# Mutating a minibinder against lysozyme

An arginine on a helix of the target, a Burkholderiales lysozyme, sits ringed by side chains of a 65-residue minibinder. It offers both a charged tip to pair with and a long stem to pack against.

Target sequence: MRPADDALEQALTLIRAFEGCRLRAYRDLVGVWTIGWGETLGVAEGMVWTQAQADAMLRRRVGQYLLGVLKRCPALHLEPPARLAACVSLAYNIGLGAFGASSVCRKLMRQDLAGAADSFLLWNKAGGRVVAGLSRRRRAERHLFASIEA

Starting binder: DDVERVILFYAFVARIEEEVGVEIPSDDDLDEMRREFFRRLAAGEIGDIKDPELIRRFAREFFSR

Predicted complex (target, then binder):
């Protein structure tokens, strides 16, 4: 298996564990038509997907994030797939811009792997408050990032 | 493998906290919860970690009644 494909699969595993999937189009909190694992492009009332369609779209979207992560943190080209996957999952949740500006990215670029792993835990706030669910997600991502050091 | 089990555990904890409205208060409690989750997972007692019935049952049994 190619390293990027392995990273994609590991990122998908983590993201699916924390995200929900709905096969009938619904309106999100701000009224946007949404389907699958959070896709909004071209989604209208009454749209129904199969699980396979939802999964294929998620794979495509996460693949786009993988490329974006590598662009912002080139050091990850030299890292095992698990480290790339953890960063992809983080970027998917916080955004590529925030990832690129993060201590995770900065510490990776200077080969501070332990510091980069711990820096995942900083991304646990919404509206200035710590959110337990985000803390749990960050711990899972840090575990994946560090798994090859065991 | 062990990495996937840990990922599933943290996703499950997040769902427990959301469902019951209680944050797990300590690392010791979290470690105990992890051991119980892995025991049940190995025994085939954990199906879909997103299942509200499973989440509520686990939380009730873990926090006692």
């Amino acid at each position: 298996m190619r390293p990027a494909d392995d990273a994609l699969e590991q990122a998908l595993t983590l993201i699916r564990a924390f995200e929900g999937c709905r096969l009938r189009a619904y309106r999100d909190l701000v009224g946007v038509w949404t389907i699958g694992w959070g896709e909004t492009l071209g989604v209208a009332e009454g749209m129904v997907w199969t699980q396979a369609q939802a999964d294929a779209m998620l794979r495509r979207r996460v693949g786009q994030y993988l490329l974006g992560v590598l662009k912002r943190c080139p050091a990850l080209h030299l890292e095992p797939p698990a480290r790339l996957a953890a960063c992809v999952s983080l970027a998917y949740n916080i955004g590529l811009g925030a990832f690129g500006a993060s201590s995770v990215c900065r510490k990776l670029m200077r080969q501070d792997l332990a510091g980069a792993a711990d820096s995942f835990l900083l991304w646990n706030k919404a509206g200035g408050r710590v959110v337990a669910g985000l803390s749990r997600r960050r711990r899972a991502e840090r575990h994946l990032f560090a798994s090859i050091e065991a | 493998d062990d990495v996937e089990r840990v990922i599933l555990f943290y996703a499950f904890v997040a769902r427990i906290e959301e469902e019951v409205g209680v944050e797990i208060p300590s690392d010791d409690d979290l470690d105990e919860m992890r051991r119980e989750f892995f025991r049940r997972l190995a025994a085939g007692e954990i199906g879909d970690i997103k299942d509200p019935e499973l989440i509520r049952r686990f939380a009730r049994e873990f926090f006692s009644r």

This arginine, target R136, forms a salt bridge with binder E17 and touches binder Y10, V13 and A14 on helix 1 and L30 on helix 2. Helix 1 also lies across target L14, A17, F18, H143 and L144. All structures here are predicted, and every outcome is computed from the modelled interface rather than measured. Each mutant is compared with the reference, the best design so far, initially the starting binder.

## D27E+K50H

Here D27E+K50H raises predicted binding. On binder helix 2, D27 only grazes target R139, while the longer E27 reaches it for a salt bridge. In a binder loop, K50 hydrogen-bonds to the backbone of target R16 and E19, and H50 keeps the bond to R16.

Hydrogen bonds also appear between binder Y10 and target R139, binder R15 and the target F18 backbone, and the binder I24 backbone and target R136. The salt bridge plausibly helps, though neither mutation is tested alone. Both carry forward.

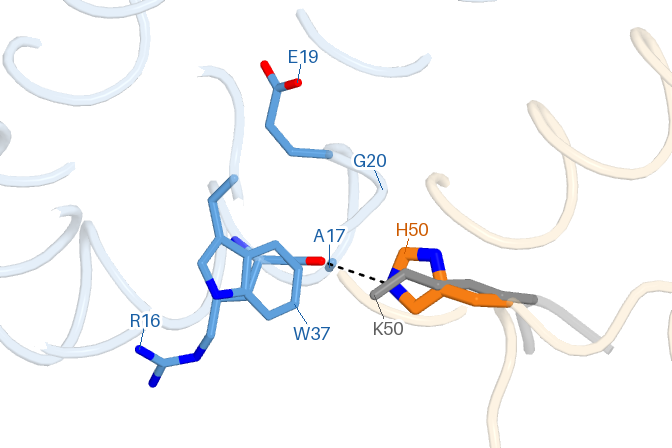
K50H near target R16, A17 and E19, with the old side chain gray, the new one orange and target residues blue. The close-ups each come from a single predicted structure, whose polar contacts are dashed; some don't hold up in repeat predictions, and the text doesn't count them.

## I7M+E27V

Under I7M+E27V, the predicted affinity of this binder moves sharply downward. In the reference, binder I7 on helix 1 rests against target L14, and binder E27 pairs with target R139. The mutant has no reliable placement. Valine cannot form the salt bridge, and flexible methionine may fit less snugly than isoleucine, so either could be responsible.

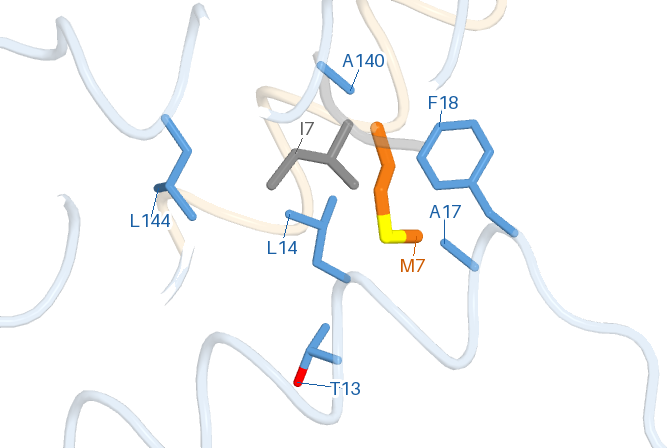
I7M among target L14, A17, F18 and L144.

## E23A

With E23A, modelled binding comes out about equal to the reference. Binder loop residue E23 lies against target A132, which alanine scarcely reaches. The hydrogen bond between the binder I24 backbone and target R136 also disappears, suggesting that neither contact contributes much. The reference keeps E23.

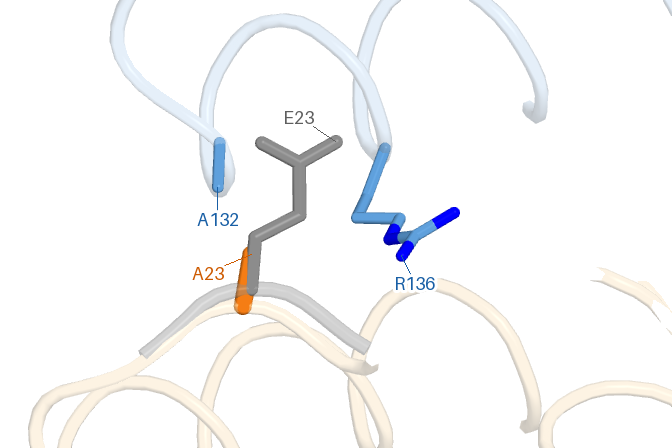
E23A beside target A132 and R136.

## V6N

Under V6N, computed affinity for the target goes down steeply. V6 on binder helix 1 sits against target H143, and with asparagine the binder cannot be placed with confidence. Asparagine is similar in size but polar, so this position probably needs a nonpolar surface. V6 stays.

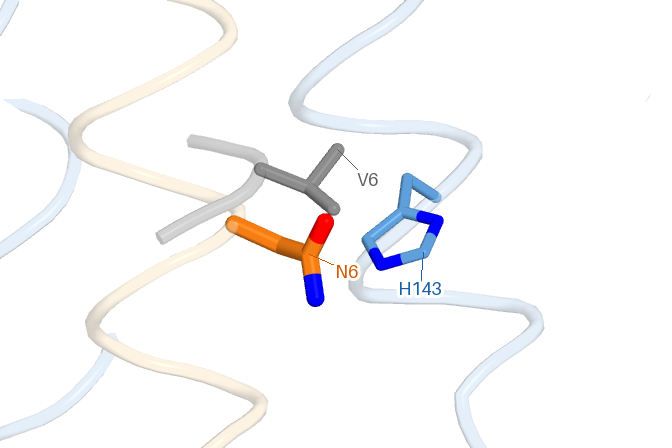
V6N next to target H143.

## V13D+R15N+E17L

The V13D+R15N+E17L mutations severely compromise predicted affinity for the target. On binder helix 1, V13 and E17 hold target R136 by packing and charge, while binder R15 bonds to the backbone of target A17 and F18. No dependable pose emerges. Leucine removes the salt bridge, asparagine has less reach than arginine, and both aspartate and asparagine suit helices poorly. These possible costs cannot be separated.

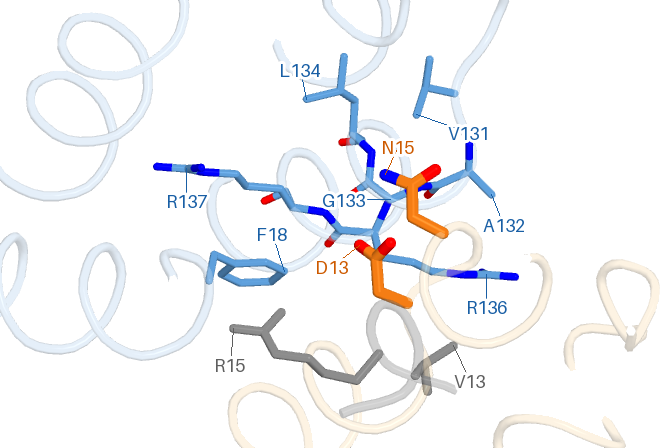
R15N and V13D laid onto the reference pose, near target F18, G133 and R136.

## Y10I+H50S

Here Y10I+H50S lowers predicted binding. Y10 on binder helix 1 spans target R136, R139 and A140 and hydrogen-bonds to R139. Isoleucine retains R136 and A140 but loses R139, and the short binder S50 makes no lasting contact.

Binder E27 also loses its salt bridge, and binder I24 its backbone bond. Binder I7 gains target L144, and binder R15 trades the backbone of target F18 for that of E19. Releasing target R139 is a likely cost, although H50S may share the blame.

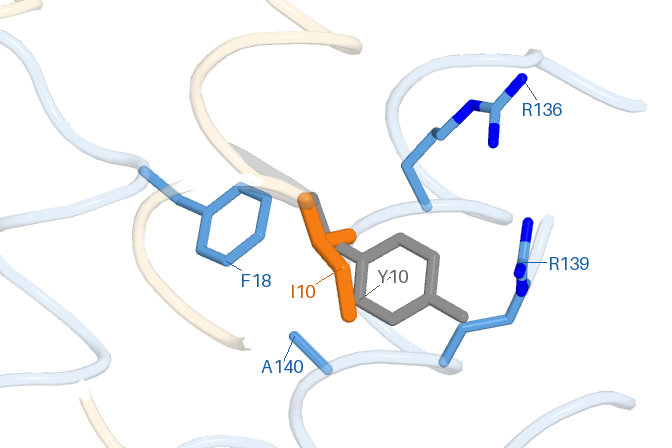
Y10I against target R136, R139 and A140.

## I7R+E17D+E27R

Under I7R+E17D+E27R, the modelled affinity of this binder moves far downward. Its position is uncertain, leaving only the old contacts to reason from. Binder R7 brings charge to the nonpolar contact with target L14, binder D17 shortens the reach toward target R136, and binder R27 puts a like charge opposite target R139. Any of these could hurt.

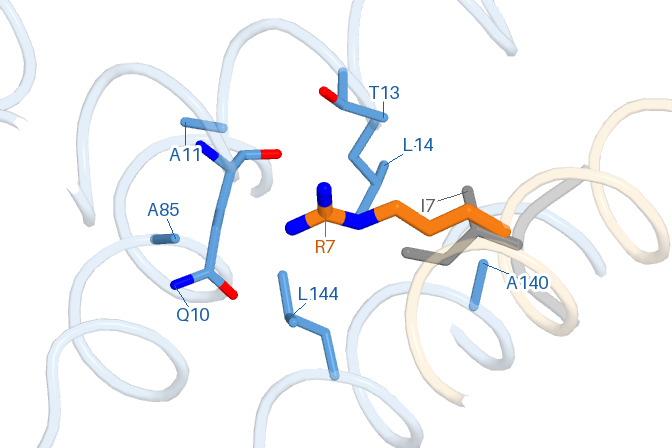
I7R laid onto the reference pose, among target L14, A140 and L144.

## Y10V

With Y10V, predicted binding comes out much weaker than for the reference. Replacing this binder tyrosine is enough to leave the complex without a trustworthy pose. Valine lacks both the ring and the hydroxyl, so it probably cannot cover target R136, R139 and A140, and its side chain offers R139 no hydrogen bond. Y10 stays.

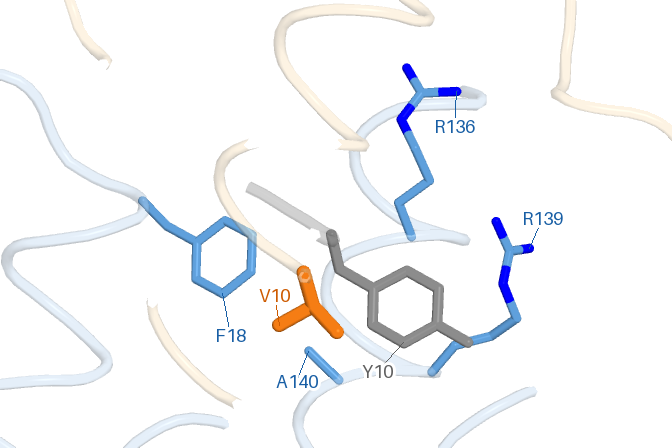
Y10V facing target R136, R139 and A140.

## V3T+G47T

Under V3T+G47T, computed affinity for the target goes up. Near the start of binder helix 1, T3 touches target H143, L144 and S147 just as V3 does, keeping the branched shape while adding a hydroxyl. Binder loop position 47 makes no persistent contact before or after. Binder I7 gains target L144, while binder R15 loses its bond to the target F18 backbone. These contacts do not clearly explain the gain. Both mutations carry forward.

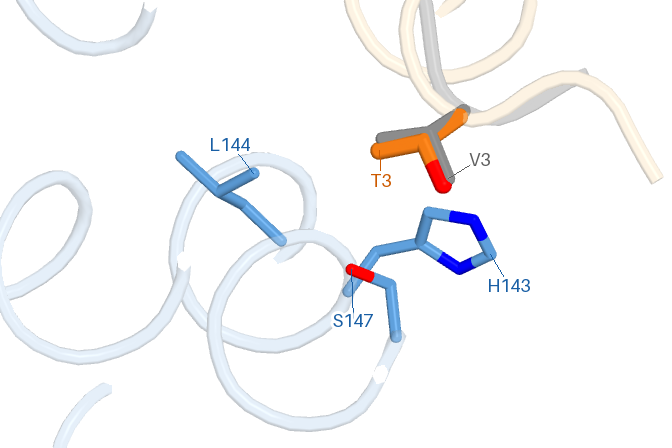
V3T beside target H143, L144 and S147.

## R15H

The R15H mutation boosts predicted affinity for the target. On binder helix 1, histidine preserves arginine's hydrogen bond to the target A17 backbone and adds packing against target F18, which binder A14 now touches too. A compact ring with polar nitrogens seems well suited to exposed backbone next to an aromatic side chain. H15 joins the reference.

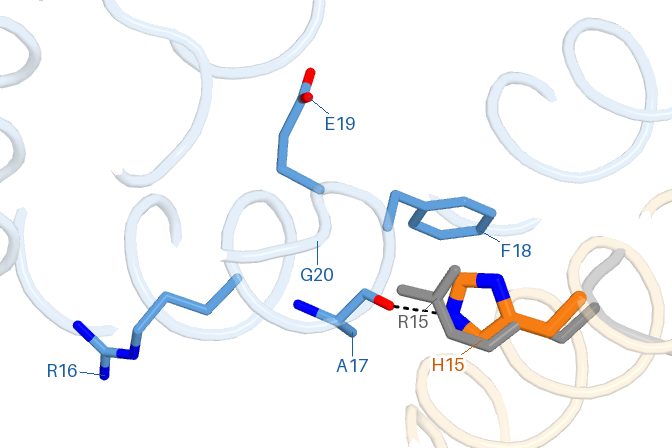
R15H alongside target A17, F18 and E19.

## T3E+V6A+H50W

Here T3E+V6A+H50W greatly lowers modelled binding. In the reference, binder T3 and V6 cover target H143, with T3 also on target L144, and binder H50 meets target R16 and A17. The mutant finds no convincing pose. Glutamate adds charge to a packed site, alanine offers less surface, and tryptophan may crowd the target backbone, but their separate effects are unknown.

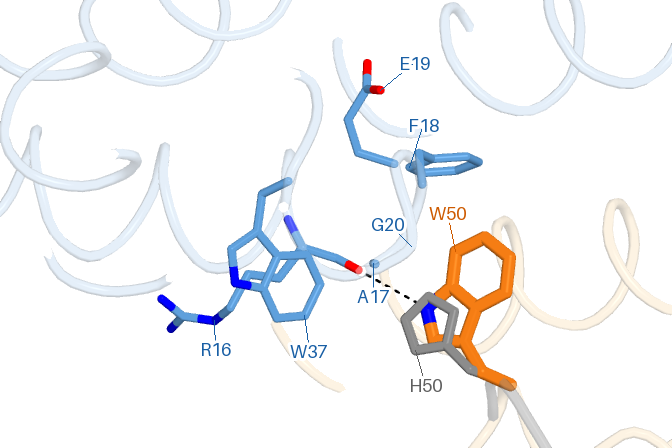
H50W near target R16, A17 and W37.

## Y10L+I24W+H50N

Under Y10L+I24W+H50N, the expected affinity of this binder moves steeply downward. The pose shifts, with binder L10 on target H143 and L144, away from the tyrosine's site. Binder loop residue I24 only brushes target R136, whereas W24 leans on target R139. Binder N50 loses the bond to target R16 and hardly reaches target A17.

Binder T3 leaves target H143 and L144 for Q10, and binder I7 picks up target Q10 and T13. The new contacts apparently fail to replace the old ones.

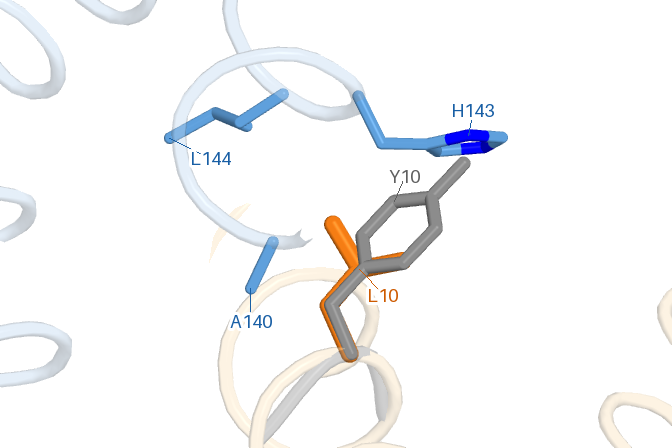
Y10L with the old binder laid onto the new pose, near target A140, H143 and L144.

## I7R+Y10R+E17R

With I7R+Y10R+E17R, computed binding comes out far weaker than for the reference. The mutations replace binder I7 against target L14 and L144, binder Y10 across target R136, R139 and A140, and the acidic partner of target R136. No reliable complex is predicted. Lost packing and repulsion from the target's arginines are both plausible causes.

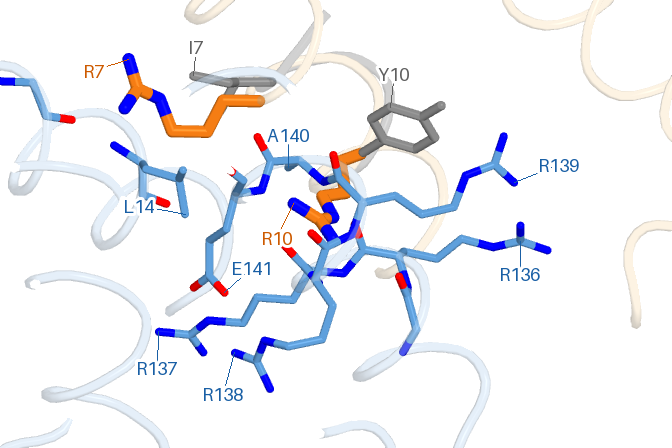
Y10R and I7R laid onto the reference pose, near target L14, R136 and R139.

## L8V+E23L+E27Y

Under L8V+E23L+E27Y, predicted affinity for the target goes down sharply. Beforehand, L8 on binder helix 1 skims target A17, binder E23 touches target A132, and binder E27 pairs with target R139. The mutant's placement is unresolved. Since E23A is tolerated, suspicion falls on the lost salt bridge, though leucine at 23 or the less helix-friendly valine at 8 could also matter.

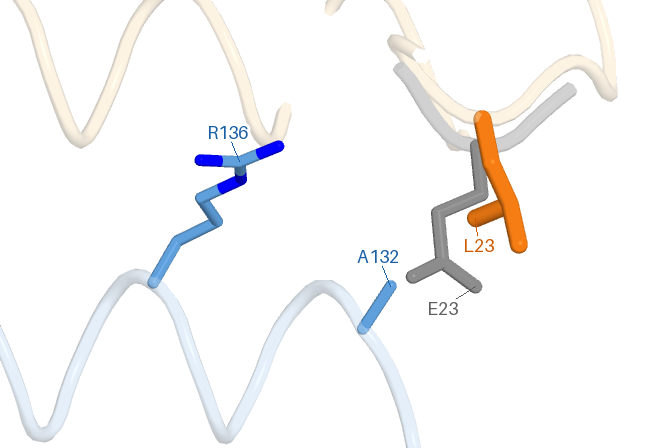
E23L beside target A132 and R136.

## I7L+Y10Q+H15L

The I7L+Y10Q+H15L mutations heavily compromise modelled affinity for the target. There is no dependable pose to inspect. Binder L7 changes the branching of the side chain that meets target L14 and L144, and binder Q10 lacks the ring that covers target R136 and R139. The binder L15 side chain cannot hydrogen-bond to target A17. Y10V makes the missing ring a suspect, without clearing the other mutations.

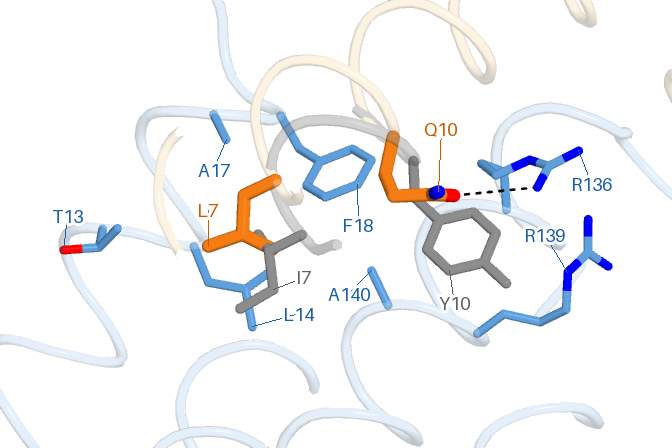
I7L and Y10Q among target L14, F18, R136 and R139.

## Y10I+L30H+H50R

Here Y10I+L30H+H50R lowers predicted binding by a wide margin. The binder shifts, placing its I10 against target A140, H143 and L144 and its T3 and I7 against target Q10. On binder helix 2, H30 loses leucine's contact with target R136, while binder R50 bonds to the backbone of target E19 instead of R16. Y10I+H50S shows no such shift, so the accompanying mutations, or the changed reference, probably contribute.

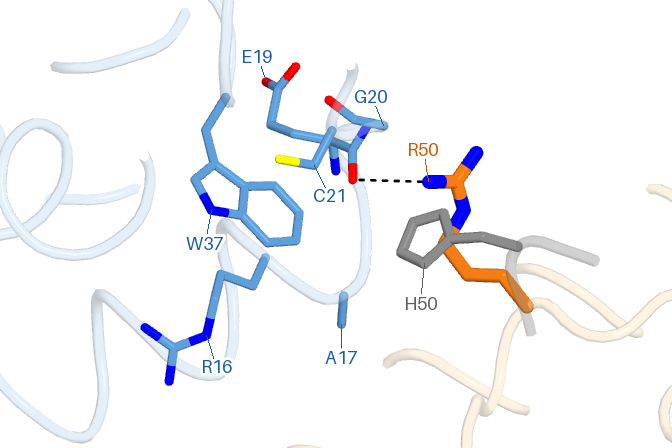
H50R near target R16, E19 and W37.

## D1S+E4T+L41Y

Under D1S+E4T+L41Y, the predicted affinity of this binder moves upward. At the binder's N-terminus, D1 has no stable contact, whereas S1 just reaches target E149. On binder helix 1, T4 touches target T13 more lightly than E4 does. Position 41 on binder helix 2 makes no sustained contact either way. Removing acidic side chains may ease repulsion from target E149, but the contacts leave the cause open. All three mutations carry forward.

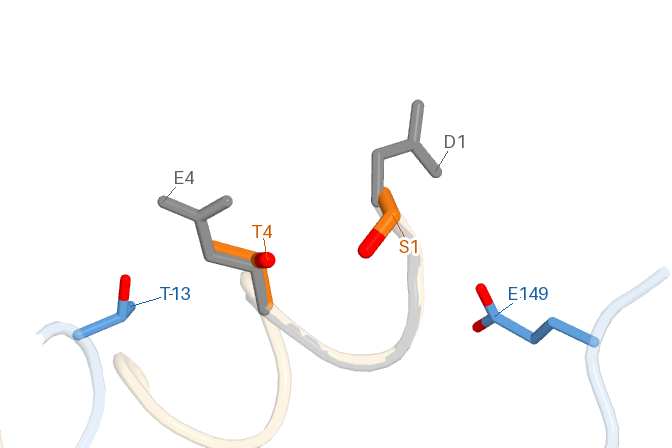
E4T and D1S with target T13 and E149.

## D1S+V3T+E4T+R15H+D27E+L41Y+G47T+K50H

These accumulated mutations give the best design overall, predicted to bind far better than the starting binder through a confidently modelled interface.

Final binder: SDTTRVILFYAFVAHIEEEVGVEIPSEDDLDEMRREFFRRYAAGEITDIHDPELIRRFAREFFSR

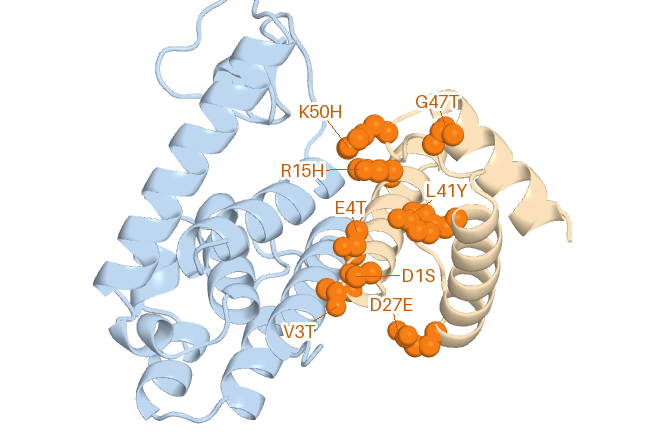
The whole final complex, with the target pale blue, the binder pale orange and side chains that differ from the start as orange spheres.

The predictions favor a binder that surrounds target R136 and R139 with both packing and negative charge. Binder Y10 lies across both arginines, binder E17 and E27 form the salt bridges, and binder V13, A14 and L30 enclose R136. Every mutant lacking Y10 fares worse, with Y10V isolating the effect. Evidence for the glutamates comes only from combined mutations.

Along binder helix 1, the models prefer branched side chains at 3, 6 and 7: threonine against target H143 and L144, with a hydrogen bond to target E149 in the final complex, valine against H143, and isoleucine against target L14 and L144. Binder A11 fits close to target A17 and F18. Histidines at binder 15 and 50 combine packing with hydrogen bonds to the target backbone, while binder position 23 tolerates alanine.

The predictions argue against losing the tyrosine at binder position 10 or placing asparagine at 6. Less directly, they also disfavor nonpolar replacements for the binder glutamates at 17 and 27, and arginine at binder positions 7, 10, 17 or 27.